# Substitutions in a nanobody against an archaeal MIP18 family-like protein

The target is a MIP18 family-like domain-containing protein from Archaea.

Target sequence: MNKKQLTRKIAKIIGNWKDVHDDKVFFERDYVKKIEVDPSGTVFLTIKPSRPHCPCCLLNLKKLSKKLRSNKQIHSVNFTIIDVPEPHRWMQILND

Starting nanobody, numbered sequentially along the chain: QVQLQESGGGLVQAGGSLRLSCAASGRTASRFDMGWFRQAPGKEREFVATVSHDGGSTVYADFVKGRFTLSRDNAKNMVYLQMNSLKPEDTAVYYCGARYPYITDYGADSYEYWGQGTQVTVSS

Computed backbone of the complex, before any changes:
């Protein structure tokens, strides 16, 4: 699977990922700001969580990362979190 | 799920105009980036134009050179391609496509949903 086909598959998974606070998927809520995949199979995601202080949102992103890593072409997932009070804490938990 | 239906194709003389329409349906149709591609016999699907989901960004292939105008009406879930100054080399099946907005590539491989296509034939 080439980089473009992999990026499309990743965008579909992330866009259809369910929010924890309602029955909507991420695509309906504009939470995903950017997706990039490098040649090594590292996925870079820029995400605005639905609620900036919610542990459930953080856990849900960890589950999303695990789902993505189940694809053997994906070696790692790197989150950039925006619009939360302490984004580095989120990223420490999400980014190994 | 998004379903796409093109219309407005037909036969036109060189120098003429056509307006293609793409009707998008589905719960999330307004959230997709939308594009037009074309395919002549024996060729790969070729990028024509794309518009972002919010209508704020429009990109055209170099061969368009101001002859085509892409517009979007999210209230009606419609995308329009106004084609002016048509040339015989514009003859192709024109396809409407939808893709997730997080992608920066313009190739057909980035598009998730497609219409069935509408034939445009430009006679000399």
């Amino acid at each position: 699977m080439n980089k473009k086909q992999l990026t499309r598959k990743i965008a579909k998974i992330i866009g259809n990922w369910k929010d924890v606070h309602d029955d909507k998927v991420f695509f309906e809520r504009d939470y995903v700001k950017k997706i990039e995949v490098d040649p090594s199979g590292t996925v870079f995601l820029t995400i605005k969580p639905s609620r900036p202080h919610c542990p459930c949102c953080l856990l849900n992103l960890k589950k999303l990362s695990k789902k993505l890593r189940s694809n053997k072409q994906i070696h790692s997932v790197n989150f950039t979190i925006i619009d939360v009070p302490e984004p580095h804490r989120w990223m420490q938990i999400l980014n190994d | 799920q998004v379903q796409l239906q093109e219309s407005g194709g037909g036969l036109v003389q060189a120098g003429g105009s056509l307006r293609l329409s793409c009707a998008a349906s589905g719960r999330t149709a307004s959230r997709f980036d939308m594009g037009w591609f074309r395919q002549a016999p024996g060729k790969e699907r070729e990028f024509v134009a794309t518009v972002s989901h919010d209508g704020g960004s429009t990109v055209y292939a170099d061969f368009v050179k101001g002859r085509f105008t892409l517009s979007r009406d999210n209230a009606k879930n419609m995308v329009y391609l106004q084609m002016n100054s048509l040339k015989p080399e514009d003859t192709a099946v024109y396809y409407c496509g939808a893709r997730y907005p997080y992608i920066t590539d313009y190739g057909a491989d980035s598009y998730e949903y497609w219409g069935q296509g509408t034939q445009v034939t430009v006679s000399s």

All structures and outcomes here are computed, so each verdict reflects a predicted interface rather than a measured affinity.

## Y102F

The first mutant removes the hydroxyl from Y102 in the nanobody's CDR3, a residue that rests against the target's A11, V32 and I35. Predicted binding is essentially unchanged, and the starting sequence remains the working design. F102 keeps those neighbors and adds target F27, while nanobody E112 loses its packing against target K12. The ring seems to do most of the work in this setting.

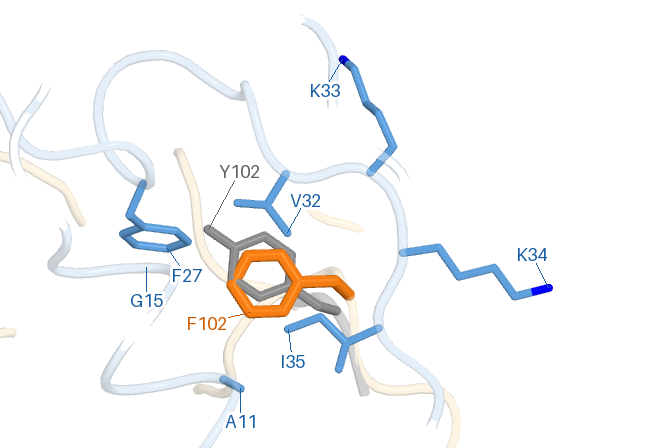
Y102F, with the old side chain in gray, the new one in orange, and target residues including A11, F27, V32 and I35 in blue. Throughout, dashed lines are the polar contacts of just the one model drawn; some don't hold up in repeat predictions, and the text doesn't count them.

## I103K

Next door in CDR3, I103 makes a nonpolar contact with target A11, and this mutant replaces it with lysine. The substitution is computed to be unfavorable. The complex cannot be modelled with confidence, so the new contacts are unknown, but a flexible, charged side chain is probably a poor partner for an alanine methyl group.

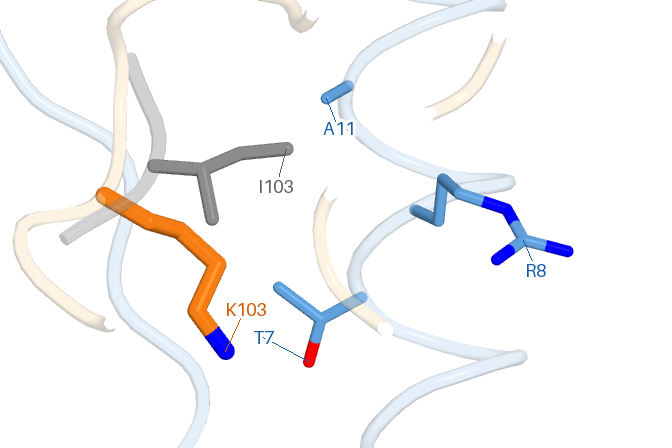
I103K, shown with target T7, R8 and A11.

## F32Y

In CDR1, F32 lies against the target's F27. Tyrosine keeps the ring and adds a hydroxyl at its tip. This mutant is predicted to bind worse, and no reliable binding geometry emerges. The hydroxyl may lack room, or may be buried without a hydrogen-bond partner.

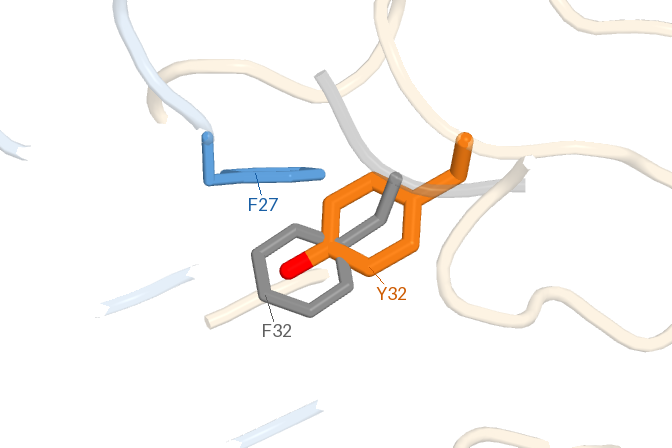
F32Y beside target F27.

## Y100H

Y100 in CDR3 contacts target A11, K12 and F27 and forms a hydrogen bond with N16. Histidine offers a smaller aromatic ring that can also hydrogen-bond. The result is a predicted loss. With no trustworthy model of the mutant, one can only infer that histidine fails to cover the same surface while reaching N16.

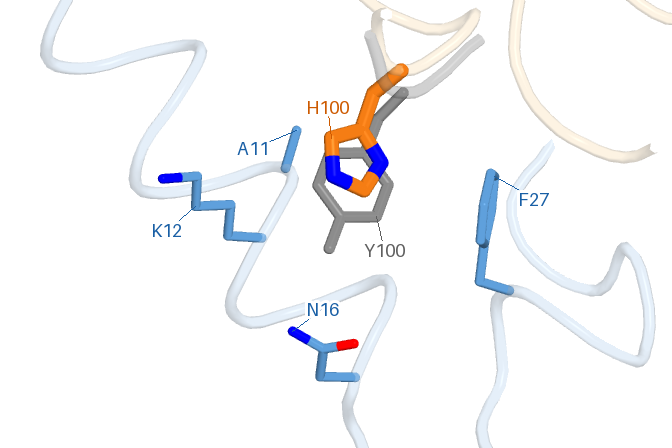
Y100H among target A11, K12, N16 and F27.

## F32I

Back in CDR1, F32, the neighbor of target F27, becomes isoleucine, which is hydrophobic but branched and aliphatic. The predicted effect is negative, and the nanobody's placement is uncertain. Taken with F32Y, this suggests that the position suits a flat, wholly nonpolar ring.

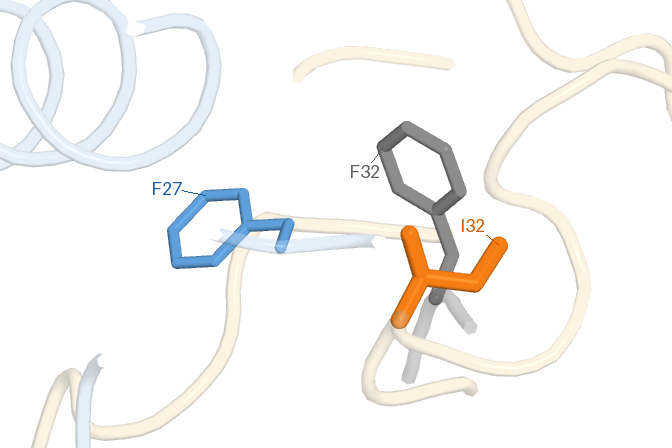
F32I, with target F27 alongside.

## I103R

Arginine now replaces nanobody I103, putting a long chain and a guanidinium group where isoleucine meets target A11. Predicted binding is reduced, with no dependable structure to inspect. Both basic replacements may suffer from losing a compact nonpolar contact and from bringing positive charge toward a target helix that already carries K4, R8 and K12.

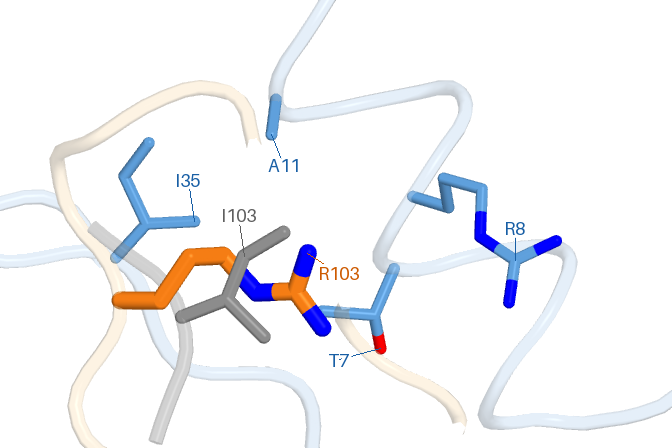
I103R near target T7, R8, A11 and I35.

## Y102D

This substitution exchanges the nanobody's Y102, which covers target A11, V32 and I35, for a short, acidic aspartate. It is computed to be unfavorable. The new contacts cannot be assigned, but the contrast with Y102F is informative: this hydrophobic patch appears to accept either aromatic ring, whereas a carboxylate would cover less of it and be costly to strip of water.

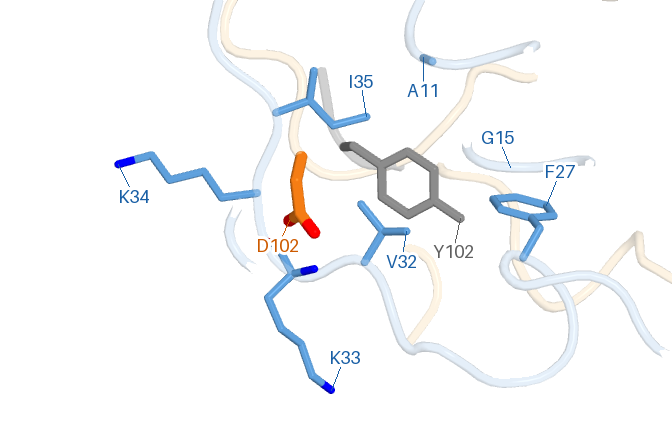
Y102D, with surrounding target residues including A11, F27, V32 and I35.

## E112I

E112, late in CDR3, forms salt bridges with target R8 and K12 and also lies along the latter. Here it becomes isoleucine. The mutant is predicted to bind worse and settles into no convincing complex. The likely cost is the loss of the salt bridges, which a hydrocarbon side chain cannot replace.

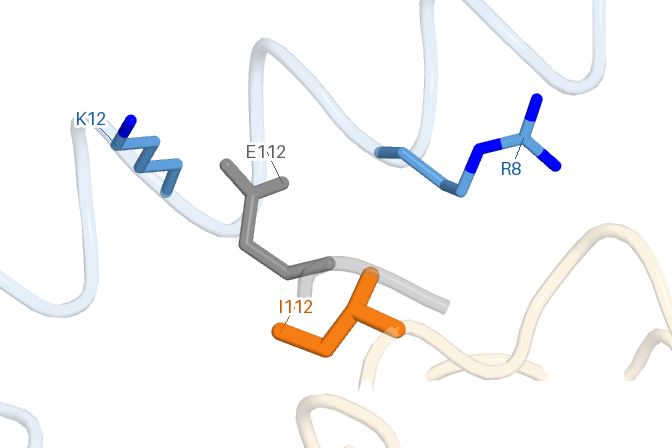
E112I opposite target R8 and K12.

## Y100F

Phenylalanine at nanobody position 100 retains the ring that meets target A11, K12 and F27, but lacks the hydroxyl available to N16. Predicted binding is reduced. Although the mutant's geometry is unresolved, only the hydroxyl has been removed, which points to the N16 hydrogen bond as a meaningful contribution.

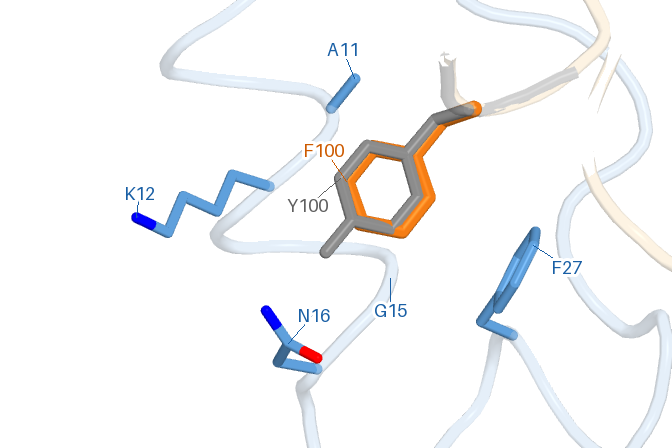
Y100F with target A11, K12, G15, N16 and F27.

## D105N

D105 in CDR3 sits against target K4 and forms a salt bridge with it. Asparagine has nearly the same shape without the charge. The predicted effect is about neutral, so the working design is still the starting sequence.

N105 only grazes target K4 and T7. Elsewhere, nanobody Y102 gains contact with target K34 and a backbone-to-backbone hydrogen bond with I35, but loses its packing against A11. Nanobody I103 picks up target T7, and nanobody T28 loses target E28. These shifts may offset the missing salt bridge, or the bridge may simply contribute little.

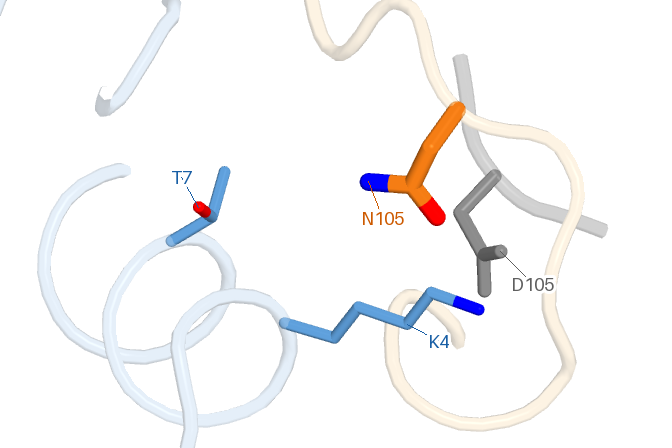
D105N next to target K4 and T7.

## R31L

R31 in CDR1 leans on target F27 and makes no salt bridge with the target. This mutant puts the shorter, uncharged leucine there. The result is a large predicted gain, and the mutant becomes the working design.

L31 still contacts F27, and its nonpolar side chain is plausibly a better match for that ring. Removing a positive charge may also help against a largely basic surface. Over in CDR3, Y102 now hydrogen-bonds to the backbone of target A11 and G15 and contacts K33, so some of the benefit may come from the nanobody seating differently.

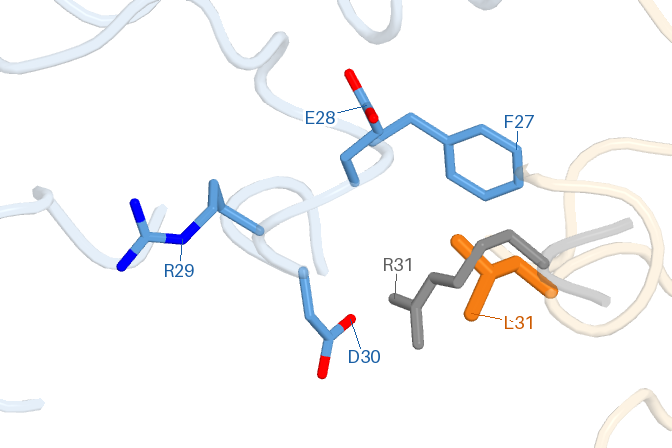
R31L, shown with target F27, E28, R29 and D30.

## Y100T

With L31 in place, nanobody Y100 becomes threonine. A small, branched alcohol thus replaces the residue that spans target A11, K12, F27 and N16. The mutant is predicted to bind far worse than the new working design, and its contacts cannot be read reliably. Threonine presumably holds its hydroxyl too close to the backbone to reach N16 and leaves the ring's space empty.

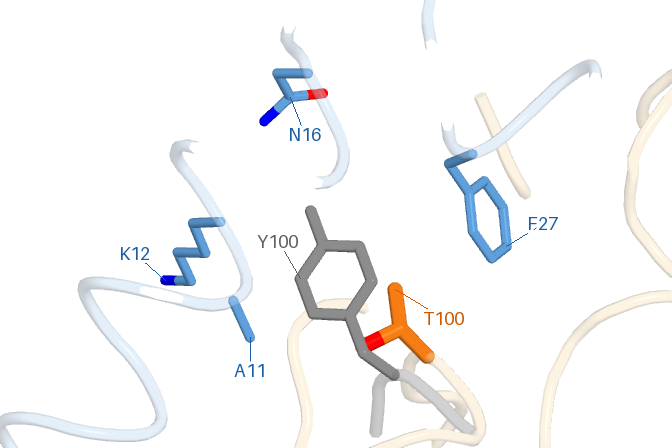
Y100T amid target A11, K12, N16 and F27.

## Y100S

Serine, a hydroxyl-bearing residue without threonine's branch, is the next replacement for Y100, the nanobody's link to target A11, K12, F27 and N16. The predicted effect is strongly negative. No well-defined complex results, but the same reasoning fits: a hydroxyl seems of little use here without a ring to position it and supply the packing.

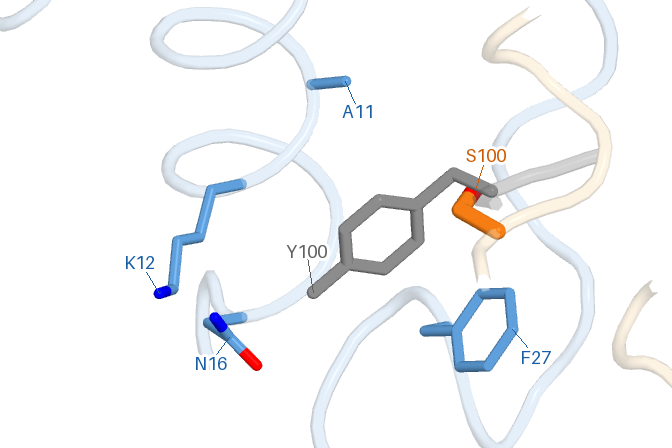
Y100S and target residues A11, K12, N16 and F27.

## E112D

This substitution keeps the negative charge of nanobody E112, the salt-bridge partner of target R8 and K12, and shortens the side chain by one methylene. Predicted binding is sharply reduced, and the bound arrangement is left in doubt. Charge alone is apparently insufficient, and glutamate's length may be what lets it engage both basic residues.

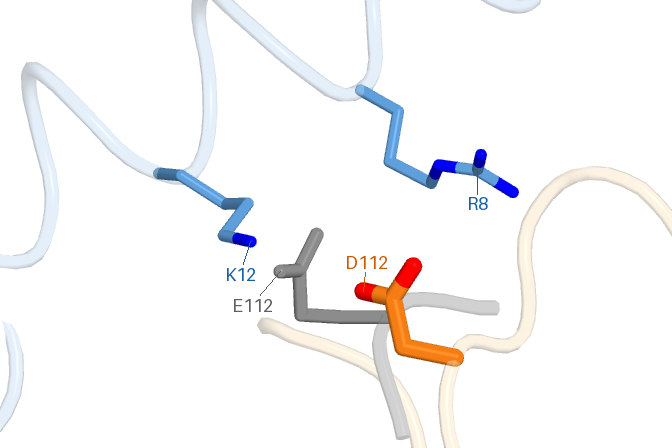
E112D facing target R8 and K12.

## E112K

Lysine at nanobody position 112 provides a long side chain but reverses the charge that pairs with target R8 and K12. It is computed to be highly unfavorable. There is no credible model of the new contacts, though repulsion in place of the salt bridges is the natural inference. All three replacements are consistent with a need for both negative charge and reach.

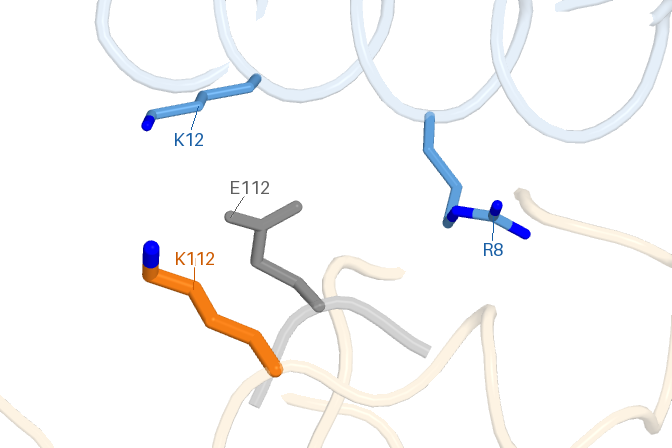
E112K alongside target R8 and K12.

## G107S

G107 in CDR3 has no consistent contact with the target. Serine adds a small polar side chain and restricts the backbone's freedom. Predicted binding is improved, and S107 joins L31 in the working design. The serine merely brushes target K4, which hardly explains the result. It might steady the loop in a suitable conformation, but that is conjecture.

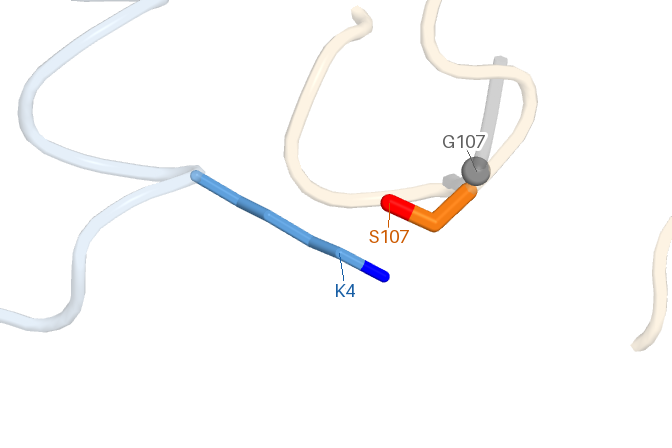
G107S near target K4.

## Y100D

In the design carrying L31 and S107, aspartate replaces Y100. This places an acid where tyrosine touches the target's basic K12, along with A11, F27 and N16. The outcome is a large predicted loss, and Y100 stays. The mutant cannot be placed on the target with any certainty. Any attraction to K12 probably falls well short of replacing the ring and its hydroxyl.

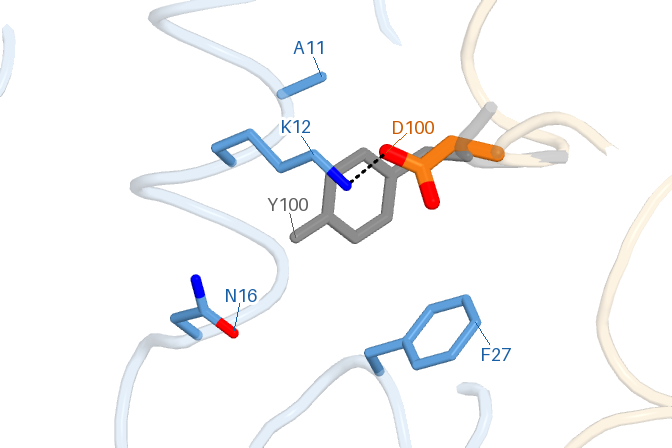
Y100D, drawn with target A11, K12, N16 and F27.

## The design with R31L and G107S

The best design overall carries R31L and G107S and is predicted to bind far better than the starting nanobody. Its interface is modelled with moderate confidence.

Final sequence: QVQLQESGGGLVQAGGSLRLSCAASGRTASLFDMGWFRQAPGKEREFVATVSHDGGSTVYADFVKGRFTLSRDNAKNMVYLQMNSLKPEDTAVYYCGARYPYITDYSADSYEYWGQGTQVTVSS

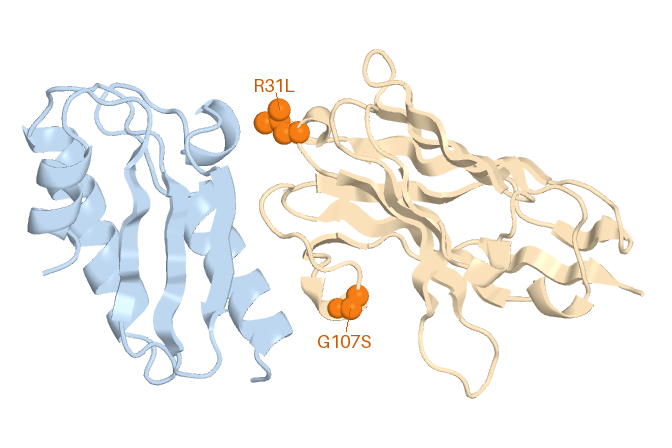
The whole final complex, with the target in pale blue, the nanobody in pale orange, and the side chains from R31L and G107S as orange spheres.

## What this target wants from a binder

The predictions favor a nonpolar surround for target F27, supplied in the final model by nanobody T28, L31, F32, Y100, P101 and Y102. Leucine in place of arginine at position 31 gives the largest predicted gain. Shape seems to matter too, since position 32 favors phenylalanine over both tyrosine and isoleucine. Beside this cluster, nanobody R27 forms a salt bridge with target E28, although no substitution tests its value.

The two interface tyrosines of CDR3 have different requirements. Position 100 appears to need both the ring, for target A11, K12 and F27, and the hydroxyl, for N16. Position 102 favors an aromatic ring over the patch formed by target A11, V32 and I35. Its hydroxyl is dispensable in the starting design, but that may not hold after R31L, when Y102 hydrogen-bonds to the backbone of target A11 and G15. Position 103, against target A11 and I35, favors isoleucine over either basic residue tried.

Along the target's basic helix, the predictions favor glutamate at nanobody position 112, paired with R8 and K12. The salt bridge from nanobody D105 to target K4 looks less important, since asparagine serves about as well, and serine is preferred to glycine at position 107 for reasons the contacts leave open.

On these predictions, the things to avoid are positive charge at nanobody positions 31, 103 and 112, a shorter or nonpolar side chain at 112, aspartate at 102, and any replacement of Y100 that sacrifices its ring or its hydroxyl. Even conservative substitutions such as F32Y, Y100F and E112D are predicted to weaken binding.